Self-study: how a nanobody's side chains meet a bacterial sorting domain

The target is a secretion system C-terminal sorting domain-containing protein from the bacterium Winogradskyella psychrotolerans, and the sequence used may be only one domain of it. Domains of this family typically mark proteins for export.

Target sequence: MNIYPNPVSDNLFISKPNSEVLDVVLYDIYGNSVLQQKTIGESVDVSILTEGIYFIEISSENGRRIQKIIKA

The binder is a nanobody, numbered here sequentially along its chain rather than by an antibody scheme.

Starting nanobody: QVQLVESGGGLVQAGGSLRLSCAVSGRTSSIKVVGWFRQAPGKEREFVAGILWSSGGWYVADSAKGRFTISRDNAKNSVYLQMDSLKPEDTALYYCAAKRRSRGYNSYGAEEYHYWGQGTQVTVSS

Here is the predicted structure of the unmutated complex.
Amino acid sequence: MNIYPNPVSDNLFISKPNSEVLDVVLYDIYGNSVLQQKTIGESVDVSILTEGIYFIEISSENGRRIQKIIKA
Amino acid sequence: QVQLVESGGGLVQAGGSLRLSCAVSGRTSSIKVVGWFRQAPGKEREFVAGILWSSGGWYVADSAKGRFTISRDNAKNSVYLQMDSLKPEDTALYYCAAKRRSRGYNSYGAEEYHYWGQGTQVTVSS
């Protein structure tokens, strides 16, 4: 699973080998959820977020991953 | 120009449910976010939930998490707020609002929204 680009301005892309449904949550540096999306490995529109550091959590039945994202 | 029309408000007993609708018309291609705000008497307008028009990404205020769900029906150009487990403190005038661009201070502030409906009253009795 690859998440790009980072830094990001408008759209984050999630590269996966399957069509599994993903639960995506972005958190600010204080731990507040600021955006949620359910997707099948397409893009996540982050254009509404202000510049700064966020953490993206991607969950499915098969696992969970957290990654730091820099919003430009 | 964009027009927003809310419906679905009413009187409900505590613990009950309501579904608010927001019909969006006009130049909908210019819309980035549709959100719900509420204002109780004597209080400031409070963000409740928002949804990105094209992607369907959403965010919900802490006071509404676990009880309220925002969704969109692309075919009907409508946004819904499903309100469950209602409490008397949820009593307020509920507004649908839309913003054209995401650039700004934050996505939850009422001052960032360009278009507003006239509101629908929700009253929760104990």

The site on the target combines strand residues (Val34, Leu35, Gln36, Gln37, Lys38, Asp45) with loop residues (Asp10, Ser33, Ser47, Ile48, Leu49, Thr50). It therefore offers greasy patches at Leu35 and Ile48, an acidic spot at Asp45, and exposed backbone. In the starting model, the binder's Lys32 (CDR1) pairs with Asp45, Leu52 and Trp58 (CDR2) lie against the strands, and Ser102, Ser107 and Tyr108 (CDR3) bond to target backbone.

All structures and outcomes here come from computation, not measurement, and real binding may differ. Each variant is compared with the current lead, which at first is the starting nanobody.

Q: One variant combines K32Y in CDR1, W58Q in CDR2, and K99T and Y108I in CDR3. How does it compare with the current lead?

A: This variant is predicted to diminish binding, so the lead stays. In the lead, Lys32 forms a salt bridge with target Asp45 and a hydrogen bond to Ser47, Trp58 covers Gln36 and Gln37, and Tyr108 bonds to the backbone of Val34; Lys99 has no steady contact. The model cannot place the variant reliably. Glutamine offers less surface than tryptophan, which may contribute, but four swaps came together.

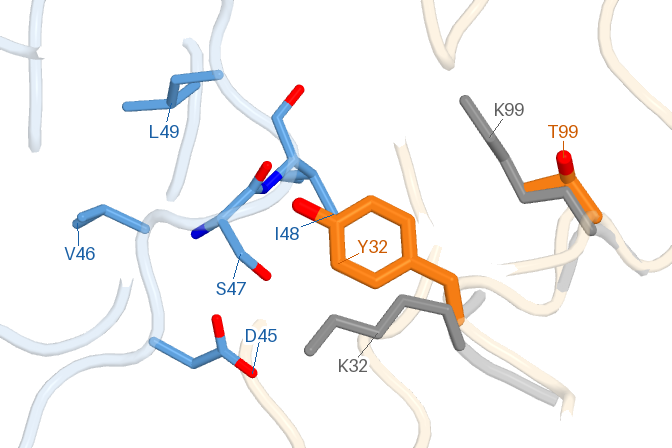
K32Y and K99T laid onto the earlier design's pose, with the old side chains gray, the new ones orange, and target residues Asp45, Val46, Ser47, Ile48 and Leu49 blue. Throughout, dashed lines are the polar contacts of just the one model drawn; the text goes by what most predictions agree on, which may be fewer bonds.

Q: Another variant carries L52F and W58Y in CDR2 with N106I and Y108I in CDR3. What happens?

A: Binding is again predicted to diminish, and none of the swaps is kept. Leu52 had rested on target Asp45 and Ile48, Trp58 on Gln36 and Gln37, and Asn106 only brushed Thr50, while Tyr108 bonded to the backbone of Val34. With no trustworthy pose for the variant, the contacts cannot say which swap matters.

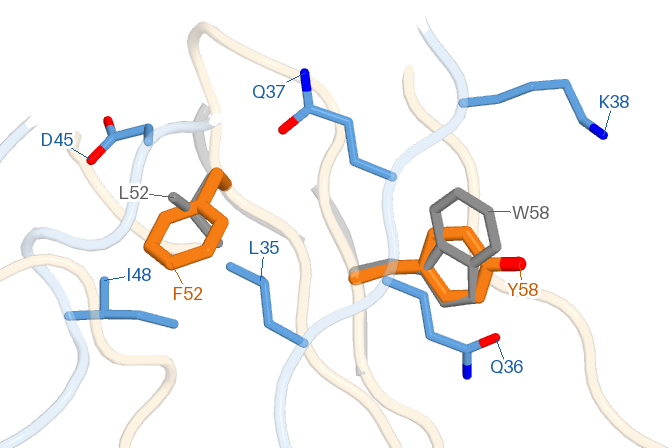
L52F and W58Y laid onto the earlier design's pose, near target residues Leu35, Gln36, Gln37, Lys38, Asp45 and Ile48.

Q: K32Y is now tried alone on the starting nanobody. What does this CDR1 swap do?

A: On its own, K32Y is predicted to diminish binding, and Lys32 remains. Tyrosine has no positive charge to pair with target Asp45, which may be a cost in this setting. The doubt is real, because the model gives no dependable position for the new side chain.

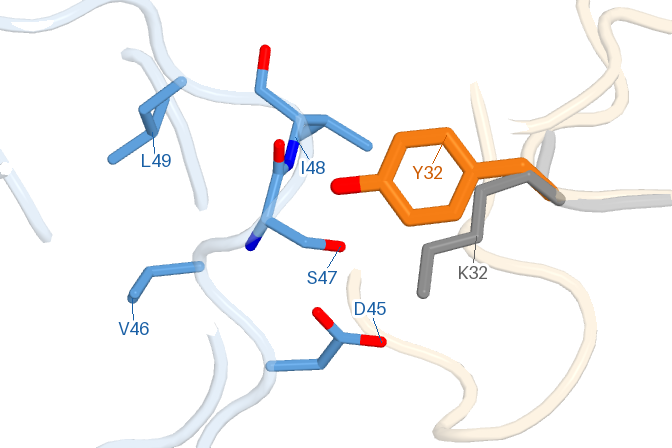
K32Y laid onto the earlier design's pose, near target residues Asp45, Val46, Ser47, Ile48 and Leu49.

Q: Four neighboring CDR3 swaps are made together: Y105N, N106D, S107F and Y108K. How does the variant fare?

A: It is predicted to boost binding and becomes the current lead, carrying all four swaps forward. Ser107 had bonded to the backbone of target Ile48; Phe107 instead covers Leu35 and Ile48. Asn105 and Asp106 touch Ile48 only lightly, and Lys108 loses the bond to Val34. The binder's Ser102 also gives up its contacts with Ser47 and its bond to Ile48. A large, nonpolar ring suits the greasy pair Leu35 and Ile48, a likely but unisolated reason for the gain.

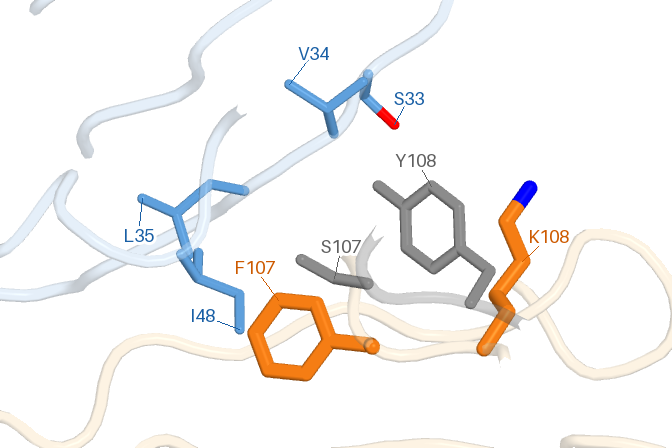
S107F and Y108K, near target residues Ser33, Val34, Leu35 and Ile48.

Q: On this lead, L52Y replaces a CDR2 leucine with tyrosine. What is the effect?

A: L52Y is predicted to diminish binding sharply, so Leu52 stays. Leucine sits against target Asp45 in the lead, whereas the tyrosine has no reliable modelled position. Its bulkier ring may not fit where leucine does.

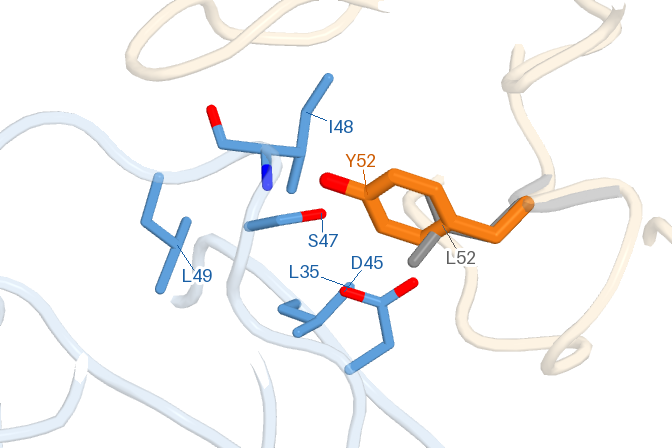
L52Y laid onto the earlier design's pose, near target residues Leu35, Asp45, Ser47, Ile48 and Leu49.

Q: What if K32R in CDR1 is paired with L52I in CDR2?

A: The pair is predicted to diminish binding, and the lead is unchanged. Arg32 keeps the hydrogen bond to target Ser47 and adds a salt bridge with Asp45, yet Ile52 makes only light contact with Leu35, Asp45 and Ile48. Isoleucine's branched shape may fill this spot less well than leucine, though the two swaps were not separated. An extra salt bridge evidently does not guarantee a better prediction.

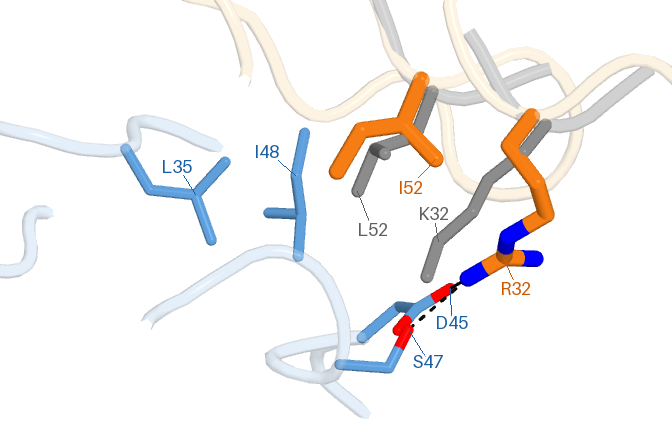
K32R and L52I, near target residues Leu35, Asp45, Ser47 and Ile48.

Q: F107Y adds a single hydroxyl to the CDR3 phenylalanine. Does that matter?

A: Yes: F107Y is predicted to diminish binding, and Phe107 is retained. Tyr107 gains a hydrogen bond to the backbone of target Val34 and still covers Ile48, but loses its packing on Leu35. Lys32 also comes to rest on Ile48. The polar hydroxyl may suit this greasy spot less than a plain ring.

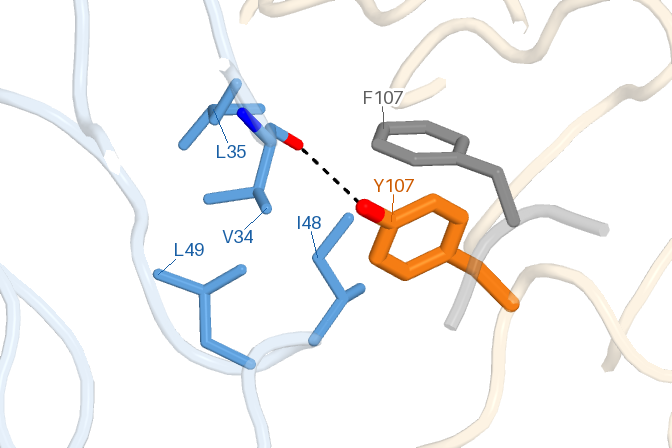
F107Y, near target residues Val34, Leu35, Ile48 and Leu49.

Q: Two small CDR2 swaps, S55T and G57A, each add a methyl group. What follows?

A: Predicted binding diminishes sharply, and neither swap is kept. Ser55 had lightly touched target Gln37 and Asp45, and Gly57 had grazed Leu35, Gln36 and Gln37. The variant has no pose to rely on. There may be little room for added bulk here, but the pair does not show which position is stricter.

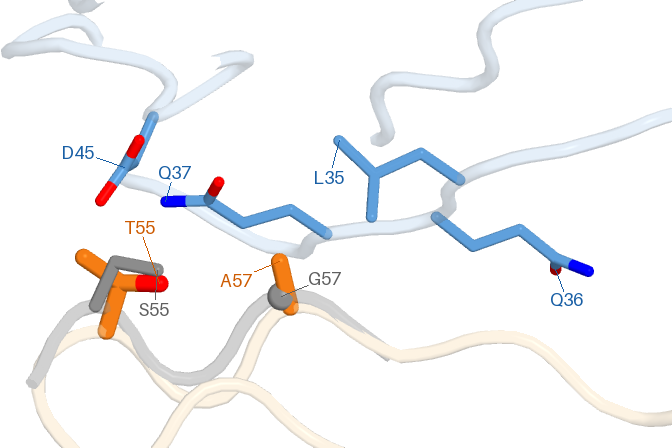
G57A and S55T, near target residues Leu35, Gln36, Gln37 and Asp45.

Q: CDR2 now receives L52M and Y59F together. How does this variant compare?

A: The pair is predicted to boost binding, so both swaps join the current lead. Leu52 had covered target Asp45; Met52 covers Asp45 and Ile48. Phe59 keeps the packing on Ser33 and Val34 that Tyr59 had. Methionine's long, flexible, nonpolar chain may help it reach Ile48, though the share of each swap is unknown.

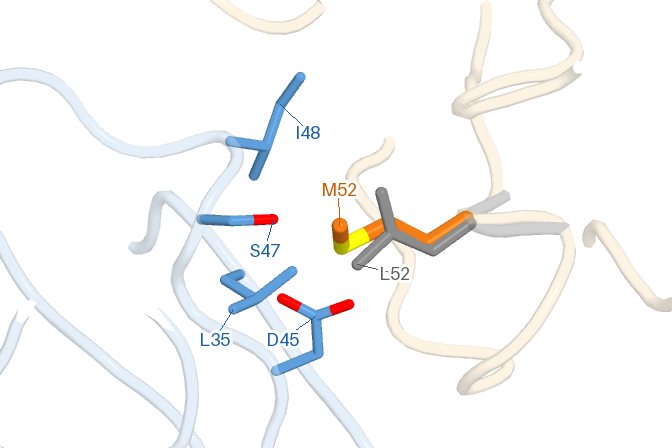
L52M, near target residues Leu35, Asp45, Ser47 and Ile48.

Q: In CDR3, G104V and D106L are introduced together. What is the result?

A: This variant is predicted to diminish binding, and the lead keeps Gly104 and Asp106. Gly104 had lightly touched target Ile48 and Thr50, a contact that Val104 loses. Leu106 still brushes the same two residues, as Asp106 did. Such faint changes do not really explain the drop.

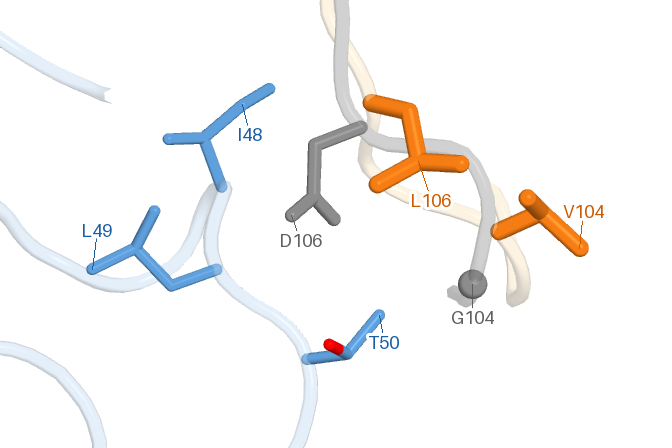
D106L and G104V, near target residues Ile48, Leu49 and Thr50.

Q: R101N removes a positive charge from CDR3. Does the prediction move?

A: Hardly: predicted binding stays about the same, and the lead keeps Arg101. Neither Arg101 nor Asn101 holds a steady target contact in this comparison, which fits the flat result. Elsewhere, Lys65 gains a hydrogen bond to target Ser33, and Gly104 gains a backbone-to-backbone one with Ser47, without a visible benefit.

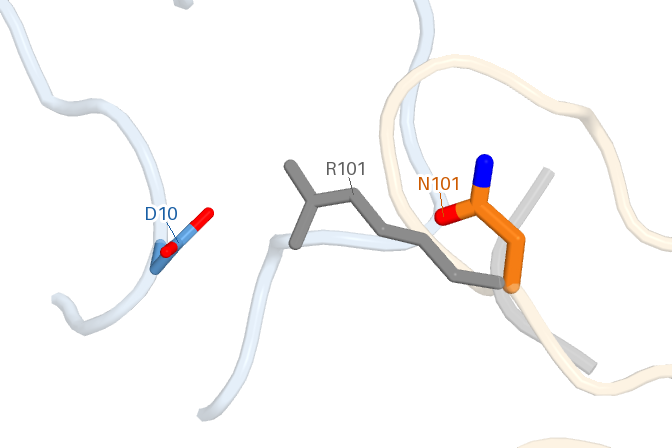
R101N, near target residue Asp10.

Q: K32Y is made alone again, this time on the lead with its changed CDR2 and CDR3. What happens here?

A: Here K32Y is predicted to boost binding, and it is carried forward. Lys32 had held a salt bridge with target Asp45 and a hydrogen bond to Ser47. Tyr32 gives up the salt bridge but bonds to Ser47 and to the backbone of Ser47 and Ile48, while covering Ile48. Tyrosine can combine hydrogen bonding with aromatic packing, a plausible reason for the gain. Other contacts appear too: Lys65 with Ser33, Arg101 in a salt bridge with Asp10, and Asn105 with the backbone of Ser47. The same swap lowered the prediction on the starting nanobody, so its value depends on its surroundings.

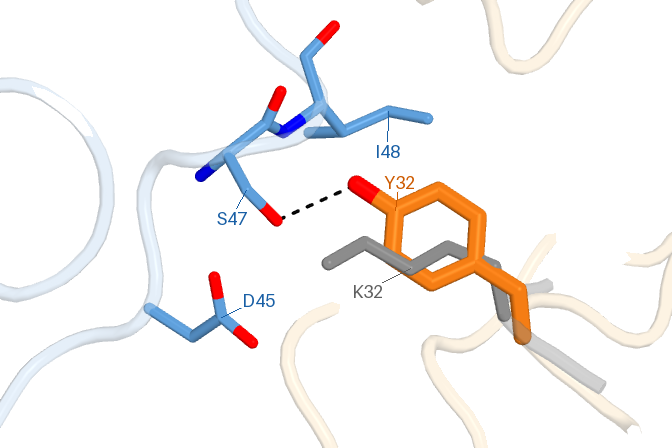
K32Y, near target residues Asp45, Ser47 and Ile48.

Q: Four swaps are combined: M52R and W58Q in CDR2, N105Y and F107S in CDR3. How does the variant do?

A: It is predicted to diminish binding sharply, and the lead is unchanged. Met52 had covered target Asp45 and Ile48, Trp58 had covered Gln36 and Gln37, Asn105 had bonded to the backbone of Ser47, and Phe107 had lain on Leu35 and Ile48. No convincing pose emerges for the replacements. Losing nonpolar surface at several places may be the reason, but the blame cannot be divided.

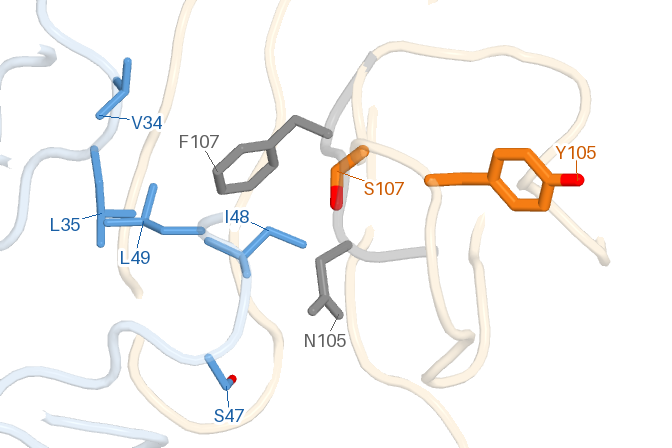
N105Y and F107S laid onto the earlier design's pose, near target residues Val34, Leu35, Ser47, Ile48 and Leu49.

Q: What do S55G in CDR2 and N105Y in CDR3 do together?

A: A sharp loss of binding is predicted, and both original residues stay. Gly55 lacks the side chain that had rested on target Asp45. Tyr105 loses the bond to the backbone of Ser47 and only skims Ile48 and Thr50. The whole binding pose also shifts, so the loss cannot be pinned on either swap.

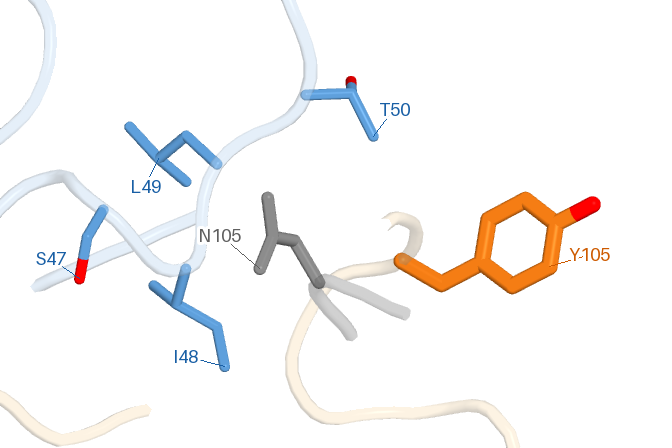
N105Y, near target residues Ser47, Ile48, Leu49 and Thr50.

Q: M52L, W58F and F59Y in CDR2 are joined by N105Y in CDR3. What is the outcome?

A: Predicted binding diminishes, and no swap is adopted. Leu52 and Tyr59 keep the packing of the residues they replace. Phe58 keeps the backbone-to-backbone bond with target Gln36 but no longer covers Gln37, in line with its smaller ring system. Tyr105 loses the bond to Ser47's backbone, and Lys65 loses its bond to Ser33. Which loss counts most is unresolved.

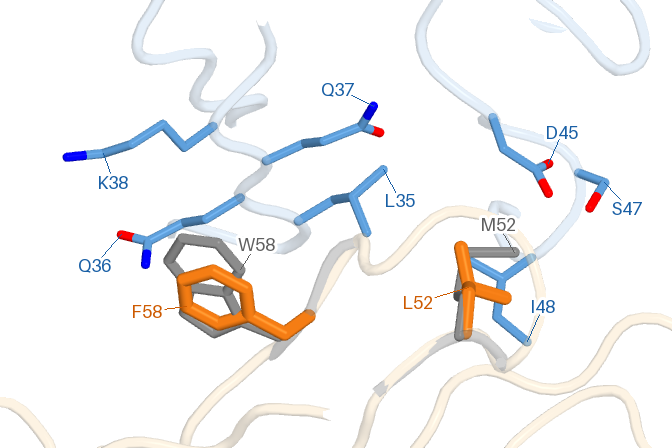
M52L and W58F, near target residues Leu35, Gln36, Gln37, Lys38, Asp45, Ser47 and Ile48.

Q: W58Q in CDR2 and F107S in CDR3 are made as a pair. How does the variant compare?

A: The pair is predicted to diminish binding sharply, leaving the lead in place. Trp58 had covered target Gln36 and Gln37, and Phe107 had covered Leu35 and Ile48; neither replacement can be placed with confidence. Both swaps trade a large aromatic side chain for a smaller polar one, which probably costs contact surface.

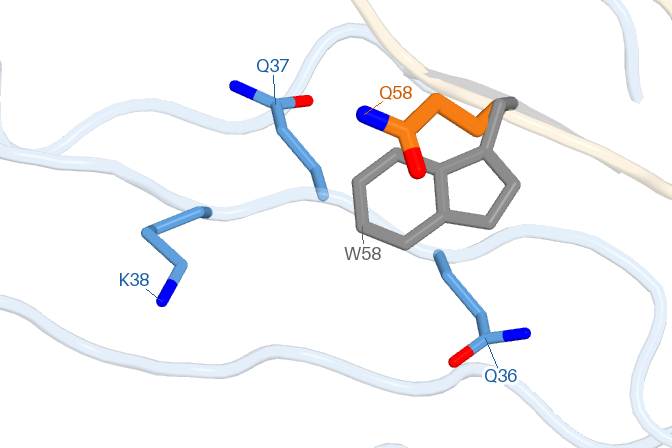
W58Q laid onto the earlier design's pose, near target residues Gln36, Gln37 and Lys38.

Q: The next variant holds S55G, W58Q and F59Y in CDR2 with F107S in CDR3. What does it do?

A: Once more, binding is predicted to diminish sharply, and the lead stands. The packing at risk includes Ser55 on target Asp45, Trp58 on Gln36 and Gln37, Phe59 on Ser33 and Val34, and Phe107 on Leu35 and Ile48. The variant's own contacts remain unknown. Loss of aromatic surface at 58 and 107 may weigh heavily, but this combination cannot prove it.

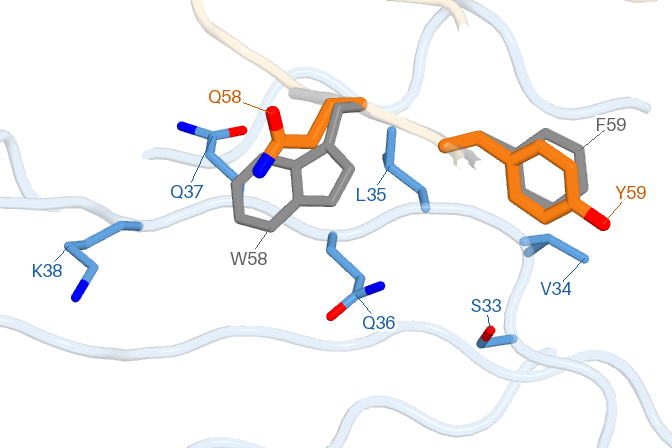
W58Q and F59Y laid onto the earlier design's pose, near target residues Ser33, Val34, Leu35, Gln36, Gln37 and Lys38.

Q: N105W puts a large aromatic residue in CDR3, with nothing else changed. Is it tolerated?

A: It is predicted to diminish binding sharply, so Asn105 stays. Trp105 still lies against target Ile48 but loses the hydrogen bond to the backbone of Ser47. Tryptophan is far larger than asparagine and lacks its amide group, so it may be a poor substitute here.

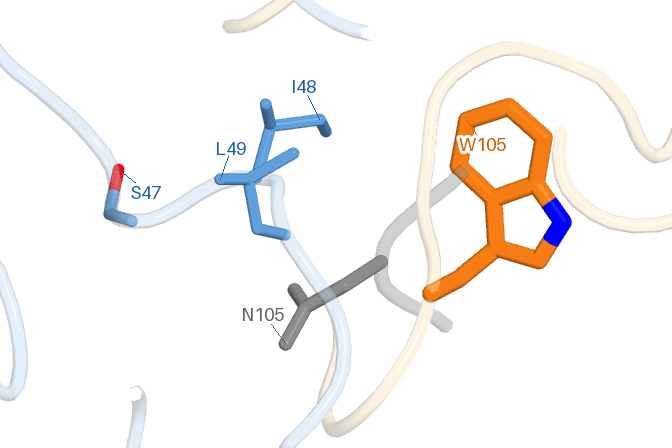
N105W, near target residues Ser47, Ile48 and Leu49.

Q: Y32E replaces the CDR1 tyrosine with a negatively charged residue. What is the effect?

A: Y32E is predicted to diminish binding sharply, and Tyr32 stays. Glu32 only grazes target Ser47 and Ile48, with the hydrogen bonds and packing gone. Arg101's salt bridge with Asp10 disappears as well, along with Asn105's contacts with Ser47 and Ile48. A negative charge near acidic Asp45 is probably unwelcome, and glutamate has no ring to cover Ile48.

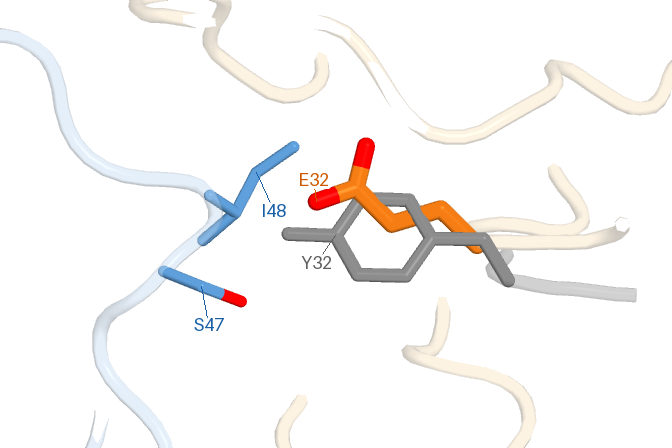
Y32E, near target residues Ser47 and Ile48.

The overall best is therefore the lead that gained K32Y last. It carries K32Y, L52M, Y59F, Y105N, N106D, S107F and Y108K, and its predicted binding is far better than that of the starting nanobody.

Final nanobody: QVQLVESGGGLVQAGGSLRLSCAVSGRTSSIYVVGWFRQAPGKEREFVAGIMWSSGGWFVADSAKGRFTISRDNAKNSVYLQMDSLKPEDTALYYCAAKRRSRGNDFKGAEEYHYWGQGTQVTVSS

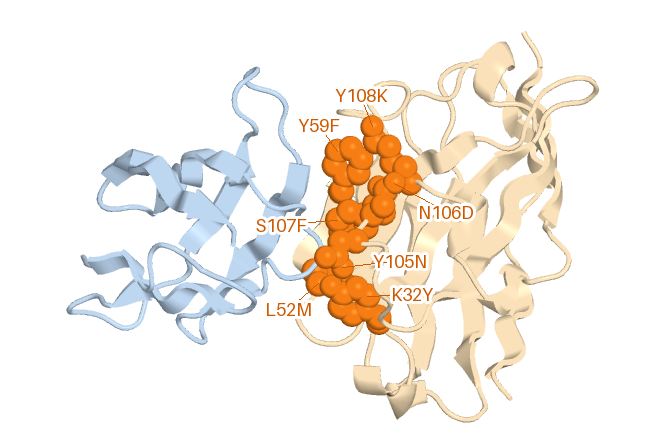
The whole final complex, with the target pale blue, the binder pale orange, and the side chains that differ from the start shown as orange spheres.

What does this target want from a binder? The predictions favor nonpolar surface over Leu35 and Ile48, joined to hydrogen bonds along the Ser47 loop. At binder position 107, they favor phenylalanine: tyrosine alone lowers the prediction, and serine does poorly in every combination that reintroduces it. At 52, a flexible, nonpolar methionine looks suitable; tyrosine alone fares badly, while phenylalanine, isoleucine and arginine appear only in losing combinations.

At 58, keep tryptophan over Gln36 and Gln37, since every variant that replaces it does worse, though always alongside other swaps. At 59, phenylalanine or tyrosine can pack on Ser33 and Val34, and the preference between them is untested in isolation. At 55, keep serine near Asp45, and at 57 keep glycine, with the caution that neither was tested alone.

At 32, tyrosine is favored in the final setting, but not in the starting one; avoid glutamate. At 105, asparagine is favored for its bond to the Ser47 backbone, and tryptophan is best avoided. Arg101 and Lys65 add polar contacts with Asp10 and Ser33, but their value is less certain. The broader lesson is to match greasy with greasy, keep negative charge away from Asp45, and retest a swap when its neighbors change.